An arginine projects from a helix at the binding site of this target, an SDR family oxidoreductase from Pseudomonadota, among aromatic side chains and acidic loops. The binder is a nanobody, numbered sequentially along its chain, as is the target. Every structure here is a computed model, and every gain, loss or tie is an estimate rather than a measurement.

Target sequence: MSGRLSGKVALVTGAASGIGAATAALFAEHGATVIGLDRNAPAAADARLALVQGDITDGASVQALVADVLARHGRVDVLVNNAGADVFSDPLQLDDADWQRCLDLNLKGAWNLCKAVLPAMVAAGAGSIVNIASVHGHKIIPHAFPYPVAKHGLIGLTKALGIEYAARGIRVNSISPGLILVPRIEAWFAREPDARERQTALLPPGRIGTPQEVAYTALFLASDEARFINATDILIDGGRSQLYHE

Starting nanobody: ELQLVESGGGLVQAGGSLTVSCAASGFTSGIRRVGWSRQAPGKERELVAAIDILYGPSYADTVKGRFTISRDNAKNTLYLQMNSLKPEDTAMYYCAAEKGGDEDSPDGGFDYWGQGTQVTVSG

The predicted pose of the binder on its target:
């Protein structure tokens, strides 16, 4: 039962903090060799987890990184697309550059990674891709534009690739987290404790989700236990998106 | 480039009220968070209040219940309504903004700053 990813090689983006870091750590605990990619990562390594600096929006750089992973480890069994960015604006004030930045960081970057790993997964006849989307791929709160467009697109990418590659033994799924206590939210609540109370009151369980709780869903979807789960999205929001009135 | 210009500072008696404002001009797309910080003579700058575009307003413990932050998007103007002012509220008040970035990383602070407006509370 331990080692649910024993012998597997996993690539996790946005791995220096938050959900990505928790996912990378949990995958390593379960026997994976993990390569974490982050724009802000210094070079770091332990026996099963290495952090590598990189930019998911640079397709050529992504191709080179994955080629290096394949040269060193011979395989990529799991890809977790977690890197993303907050791009929020009044729609009429949004300029084209920030529109493109939002789509590049939250959608096209995931495709760059998928495109880089899929040839090896096809050759192996196996693979699992887990895209970290958002509750904003389902339900919208005001002032989030255009971020929800990108996250809806990421769920669409998940479904399309999951269908395209199913016959080749590859599964593609997404996770849609709600409010998760990542370092940015921890820092916000430390400065502003009444914000914590207000946000907590909006959540049916009366608490904020944790990066580890998202990581366990990613672990399940990455593992051979999930071999008939494909082209779908799993909401992890404590049920908030199902609430009729707040 | 985003420019922030504060106004409305001045001298006020203890227990009084004052509103400071911050006009934003230039590049305003993609701003995640706006807020007010203050620096009293000989002290470090401290966060007073902020508005996260998504999650709404927040306040330092020292000003809760007395100060209200608000934003007029049509005018690209940020306000700080300060009520029940105390001599310890005397400081230079700075408007600040943060452009959105890494979704999970800790807040590194504000990227853009105004020149400040002086608030002096006597009494």
């Amino acid at each position: 039962m331990s080692g649910r990813l024993s012998g597997k090689v996993a690539l996790v983006t946005g791995a220096a903090s938050g959900i990505g870091a928790a996912t990378a750590a949990l995958f390593a605990e379960h026997g994976a060799t993990v390569i974490g990619l982050d724009r802000n990562a210094p070079a770091a390594a332990d026996a099963r987890l290495a952090l590598v600096q990189g930019d998911i929006t640079d397709g050529a750089s992504v191709q080179a990184l994955v080629a290096d992973v394949l040269a060193r480890h011979g395989r990529v069994d799991v890809l977790v697309n977690n890197a993303g960015a907050d791009v929020f604006s009044d729609p009429l004030q949004l300029d084209d550059a920030d529109w493109q930045r939002c789509l590049d960081l939250n959608l096209k970057g995931a495709w760059n990674l998928c495109k880089a790993v899929l040839p090896a997964m096809v050759a192996a006849g196996a693979g699992s891709i887990v895209n970290i989307a958002s509750v904003h791929g389902h339900k919208i709160i005001p002032h989030a534009f255009p971020y929800p467009v990108a996250k809806h697109g990421l769920i669409g990418l998940t479904k399309a690739l999951g269908i395209e590659y199913a016959a080749r033994g590859i599964r593609v799924n997404s996770i849609s987290p709600g409010l998760i206590l990542v370092p940015r939210i921890e820092a916000w609540f430390a400065r502003e404790p009444d914000a914590r109370e207000r946000q907590t009151a909006l959540l049916p369980p009366g608490r904020i989700g944790t990066p580890q709780e998202v990581a366990y869903t990613a672990l399940f979807l990455a593992s051979d236990e999930a071999r008939f789960i494909n082209a779908t999205d799993i909401l992890i929001d404590g049920g908030r998106s199902q609430l009729y009135h707040e | 480039e985003l420019q922030l210009v504060e106004s409305g500072g001045g001298l006020v008696q203890a227990g009084g009220s004052l509103t400071v404002s911050c006009a934003a001009s230039g590049f305003t797309s993609g701003i995640r968070r706006v807020g007010w910080s203050r620096q009293a003579p000989g002290k470090e700058r401290e966060l007073v209040a902020a508005i996260d575009i998504l999650y709404g307003p927040s306040y330092a413990d020292t000003v809760k219940g007395r100060f209200t932050i608000s934003r007029d998007n049509a005018k690209n103007t940020l306000y700080l309504q300060m009520n029940s002012l105390k001599p310890e509220d005397t400081a230079m008040y700075y408007c600040a903004a943060e452009k959105g970035g890494d979704e999970d990383s800790p807040d590194g602070g504000f990227d853009y700053w105004g020149q400040g407006t002086q608030v002096t509370v006597s009494g």

That arginine, target Arg184, forms a salt bridge with binder Glu98 in CDR3. In CDR1, binder Arg32 pairs with target Asp86, while in CDR2, Ile53 and Leu54 rest against target Phe88. Each mutant is compared with the parent sequence, meaning the best design so far.

## Mutant 1: G30W

G30W, in CDR1, scores level with the parent sequence. Glycine only grazes the target, whereas tryptophan lies against target Val87, Arg101 and Leu105 and hydrogen-bonds to Asp98. Binder Lys99 loses its salt bridge to that same aspartate, which may cancel the benefit. The swap is not kept.

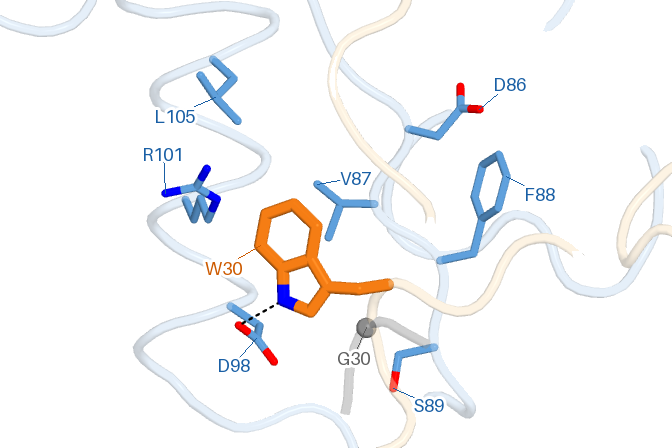
G30W near target Val87, Asp98, Arg101 and Leu105, with the old residue gray, the new one orange and the target blue. Dashes in these pictures mark polar contacts in a single prediction; only those that persist from model to model count as bonds in the text.

## Mutant 2: G30I+G108Y

G30I+G108Y brings a large predicted gain and becomes the parent sequence. Binder Ile30 leans on target Asp98. In CDR3, where Gly108 had no lasting contact, tyrosine fits against target Ala187, Trp188, Arg191 and Glu192 and hydrogen-bonds to the glutamate. Binder Asp52 also meets target Trp188.

Tyrosine plausibly suits this patch because its ring covers nonpolar surface while its hydroxyl can satisfy a carboxylate. The swaps arrive together, however, so their shares of the gain are unknown.

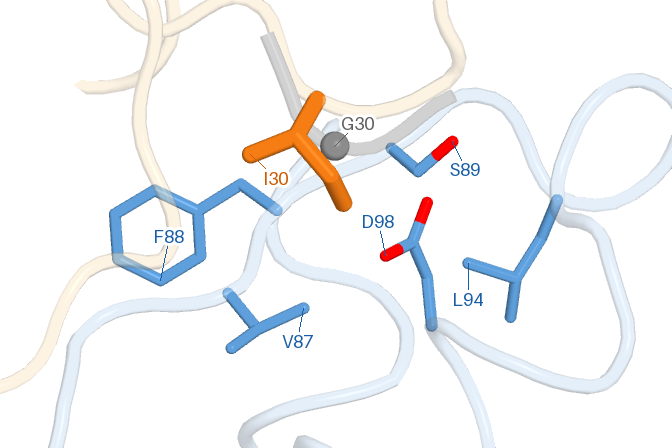
G30I beside target Val87, Phe88, Ser89 and Asp98.

## Mutant 3: Y108W

With Y108W, the design comes out far behind in the prediction. Tryptophan keeps only target Ala187 from the tyrosine's partners, giving up Trp188, Arg191 and the hydrogen bond to Glu192. The position seems to need tyrosine's shape or hydroxyl, which a larger aromatic ring cannot supply. Binder Tyr108 stays.

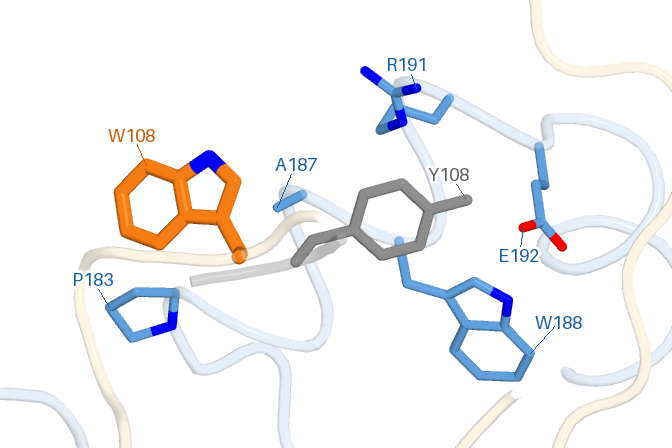
Y108W with target Ala187, Trp188, Arg191 and Glu192.

## Mutant 4: S105Y

S105Y, in CDR3, scores above the parent sequence and is carried forward. Serine merely brushes target Arg184. Tyrosine reaches target Ser17 and Asp38, hydrogen-bonding to Asp38 and the backbone of Gly14. The longer side chain probably helps by finding polar partners beyond serine's reach.

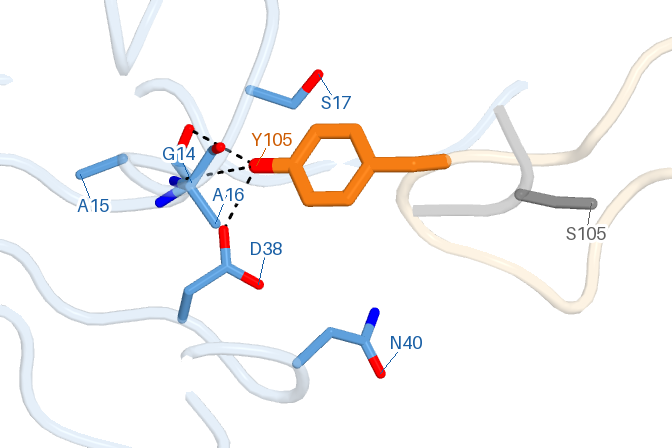
S105Y near target Gly14, Ser17 and Asp38.

## Mutant 5: Y105K+P106D+D107Y

The CDR3 swaps Y105K+P106D+D107Y yield a predicted gain, and all are kept. Binder Lys105 gives up the tyrosine's contacts and sits near the like charge of target Arg184. Binder Pro106 only skimmed that arginine, but Asp106 makes a backbone-to-backbone hydrogen bond with it and nestles against target Ser17 and Pro183. Binder position 107 remains marginal.

Unlike proline, aspartate has a backbone NH to donate, so better anchoring at 106 may outweigh the contacts lost at 105. This mutant alone cannot establish that.

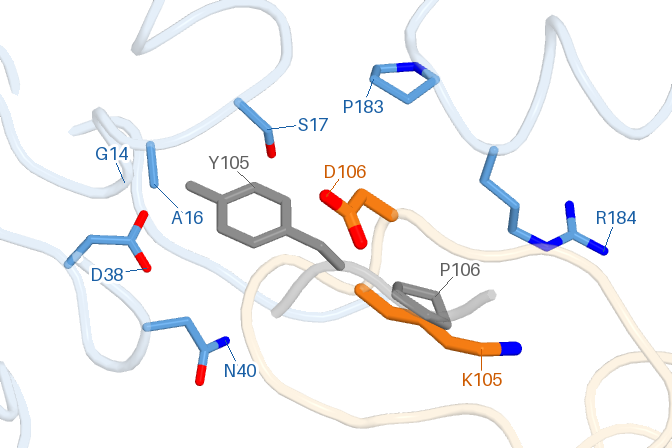
Y105K and P106D among target Ser17, Asp38, Pro183 and Arg184.

## Mutant 6: G101M

A predicted loss follows G101M, in CDR3. The glycine's backbone hydrogen-bonds to target Asp86 and Arg101, and methionine trades those bonds for packing against target Val87 and Arg101. Glycine probably lets the main chain approach more closely, and it is retained.

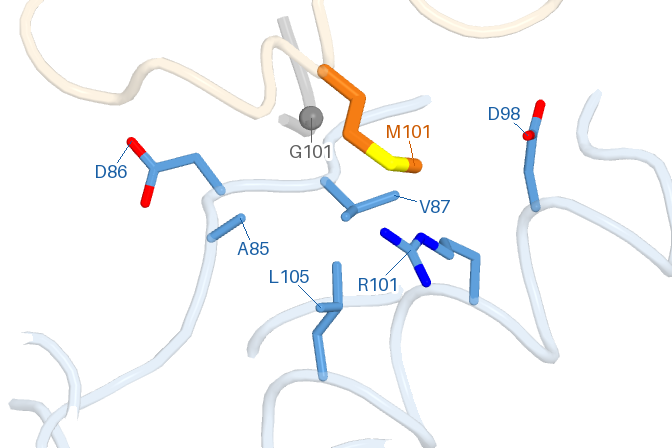
G101M alongside target Asp86, Val87 and Arg101.

## Mutant 7: A50M

A50M, in CDR2, scores far below the parent sequence and is dropped. Alanine hardly reaches target Glu192, while methionine presses against it. Binder Arg33 loses the salt bridge it has by now formed with that glutamate, and binder Asp52 leaves target Trp188. The added bulk may displace more valuable neighbors.

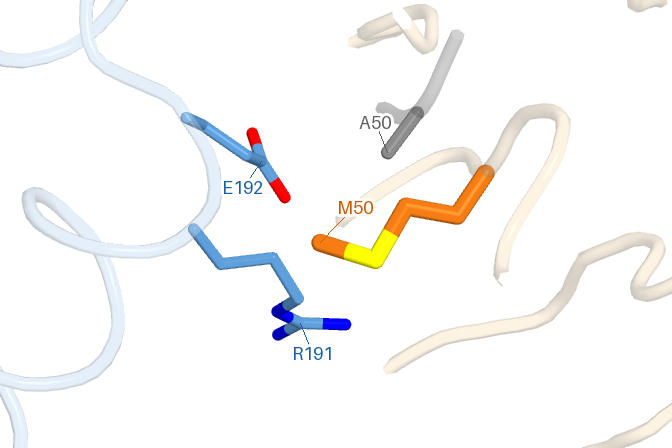
A50M next to target Arg191 and Glu192.

## Mutant 8: I31M+E98Y

I31M+E98Y produces a large predicted loss. In CDR1, Ile31 lightly touches target Phe88, and methionine finds no stable partner. Neither does binder Tyr98, which forfeits the glutamate's salt bridge to target Arg184. Losing that charge pair is the likelier cause, though it is not tested alone. Both swaps are discarded.

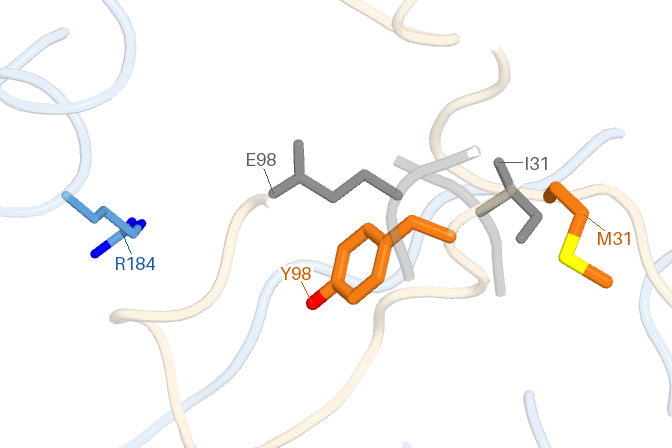
E98Y and I31M, shown with target Arg184.

## Mutant 9: P57V+E98D+D102E

P57V+E98D+D102E falls far behind in the prediction and is set aside. In the parent sequence, Pro57 in CDR2 and Asp102 in CDR3 make only glancing contacts, while Glu98 pairs with target Arg184. The mutant cannot be placed reliably on the target, so its contacts offer no explanation. One possibility is that aspartate at 98 keeps the charge but lacks the reach.

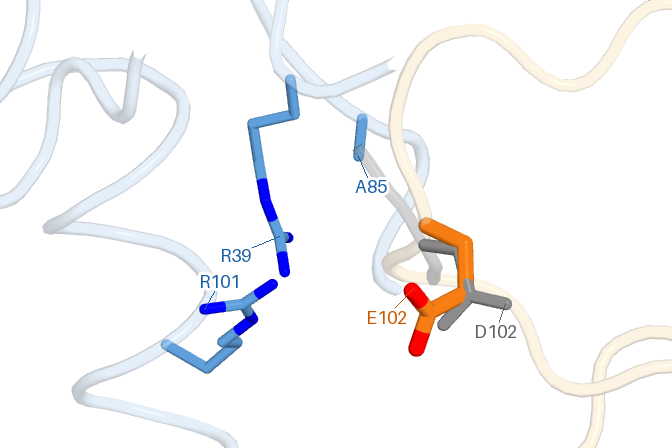
D102E with target Arg39, Ala85 and Arg101.

## Mutant 10: I30V+G100R+D104S

I30V+G100R+D104S scores below the parent sequence, which stands. Binder Val30 still meets target Asp98 but loses isoleucine's contact with Val87. Binder Gly100 lay at the edge of target Asp86, and arginine there holds nothing steadily. Binder Asp104 sat against target Ala83 and hydrogen-bonded to the Gly84 backbone, whereas serine only grazes target Asn40. Either shortened side chain could contribute to the loss.

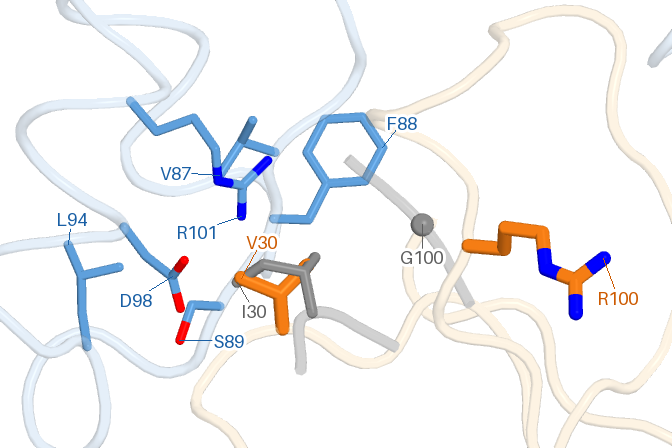
I30V and G100R near target Val87, Asp98 and Arg101.

## Mutant 11: I53T+E103A

The prediction is essentially unchanged by I53T+E103A. Threonine loosens the contact that binder Ile53 made with target Phe88. In CDR3, Ala103 still touches target Leu105, but sheds both the glutamate's salt bridge to target Arg39 and its closeness to the like-charged Asp55. Removing attraction and repulsion together may balance out. Neither swap is adopted.

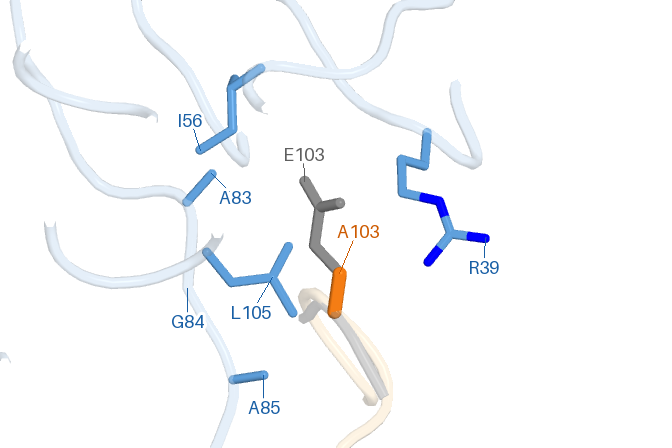
E103A amid target Arg39, Ile56 and Leu105.

## Mutant 12: S58K+Y59N+E98D

S58K+Y59N+E98D incurs a large predicted loss and is not kept. In the parent's CDR2, Ser58 hydrogen-bonds to target Glu192 and Ala195, and the Tyr59 backbone bonds to target Asp194. The mutant's modelled position is too uncertain to read new contacts from. It shares E98D with mutant 9, which casts suspicion on that swap without isolating it.

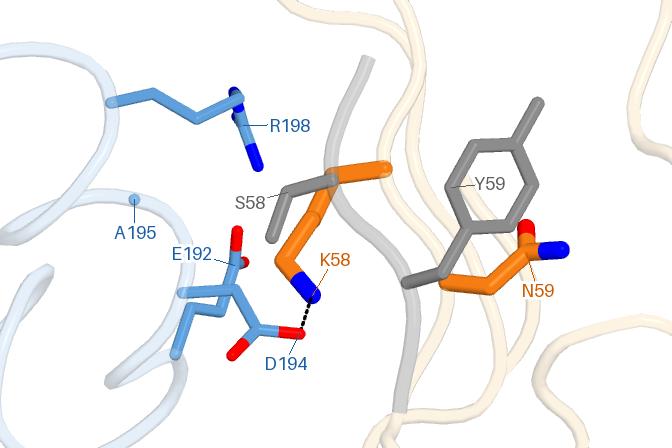
S58K and Y59N with target Glu192, Asp194, Ala195 and Arg198.

## Mutant 13: A50N+L54V

The CDR2 pair A50N+L54V comes out far behind in the prediction, so neither is retained. Direct contacts say little about why: binder Val54 keeps leucine's partners, target Phe88, Ile141 and Ala144, and binder Asn50, like alanine, scarcely meets target Glu192. As with A50M, though, binder Arg33 parts from target Glu192 and binder Asp52 from target Trp188. The repeat suggests that enlarging position 50 disturbs its surroundings.

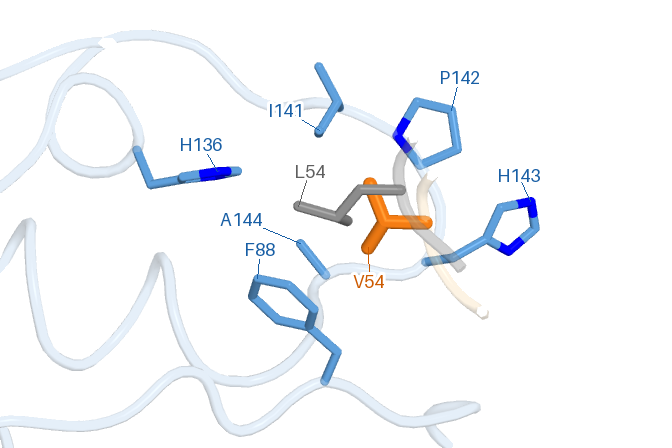
L54V beside target Phe88, Ile141, His143 and Ala144.

## Mutant 14: D106G

D106G scores far below the parent sequence. Glycine loses the aspartate's packing against target Ser17 and Pro183, along with its backbone bond to Arg184. Glycine could make that bond in principle, so the aspartate side chain probably helps hold the loop in place. Binder Asp106 stays, and its proposed role in mutant 5 gains support.

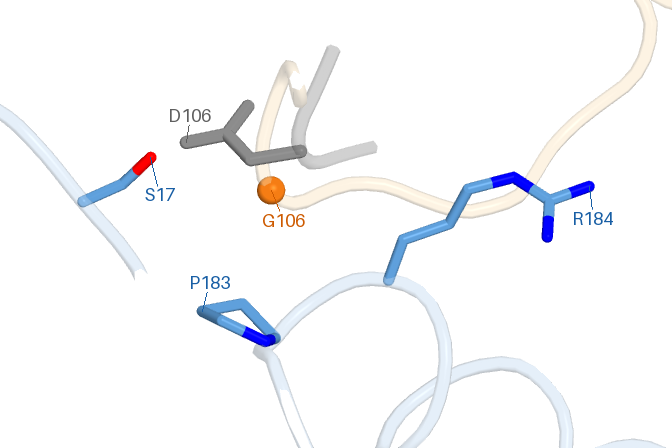
D106G near target Ser17, Pro183 and Arg184.

## The resulting design

The best design is mutant 5, which carries G30I+S105K+P106D+D107Y+G108Y relative to the start. It scores far above the starting nanobody, and its interface is predicted with confidence.

Final sequence: ELQLVESGGGLVQAGGSLTVSCAASGFTSIIRRVGWSRQAPGKERELVAAIDILYGPSYADTVKGRFTISRDNAKNTLYLQMNSLKPEDTAMYYCAAEKGGDEDKDYYGFDYWGQGTQVTVSG

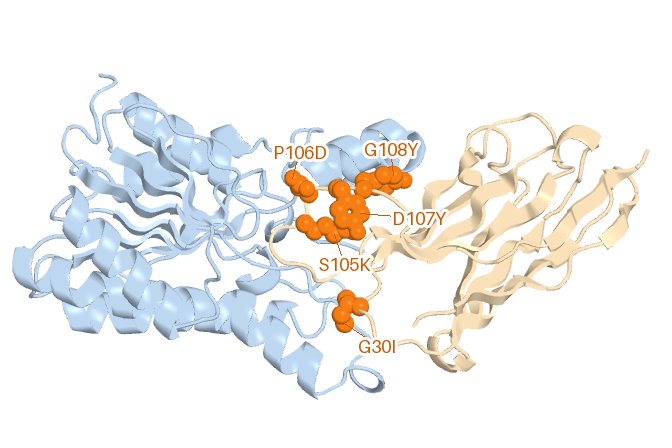
The whole final complex, with the target pale blue, the binder pale orange and side chains that differ from the start as orange spheres.

## What this target wants

The predictions favor a binder whose CDR3 grips the target stretch from Pro183 to Glu192. The clearest preferences are tyrosine over tryptophan at binder position 108 and aspartate over glycine at 106. Glutamate at 98, facing target Arg184, also looks important, although it is only ever replaced alongside other swaps.

Small residues are favored at binder positions 101, where glycine bonds through its backbone, and 50, where alanine appears to leave room for Arg33 to pair with target Glu192. In the final model, binder Ile30, Ile53 and Leu54 supply nonpolar packing around target Val87 and Phe88, and binder Asp104 holds the target Gly84 backbone, but their individual worth is unresolved.

The predictions argue against adding bulk at binder positions 50, 101 and 108, stripping the side chain from 106, and accepting new packing at the expense of established hydrogen bonds and salt bridges.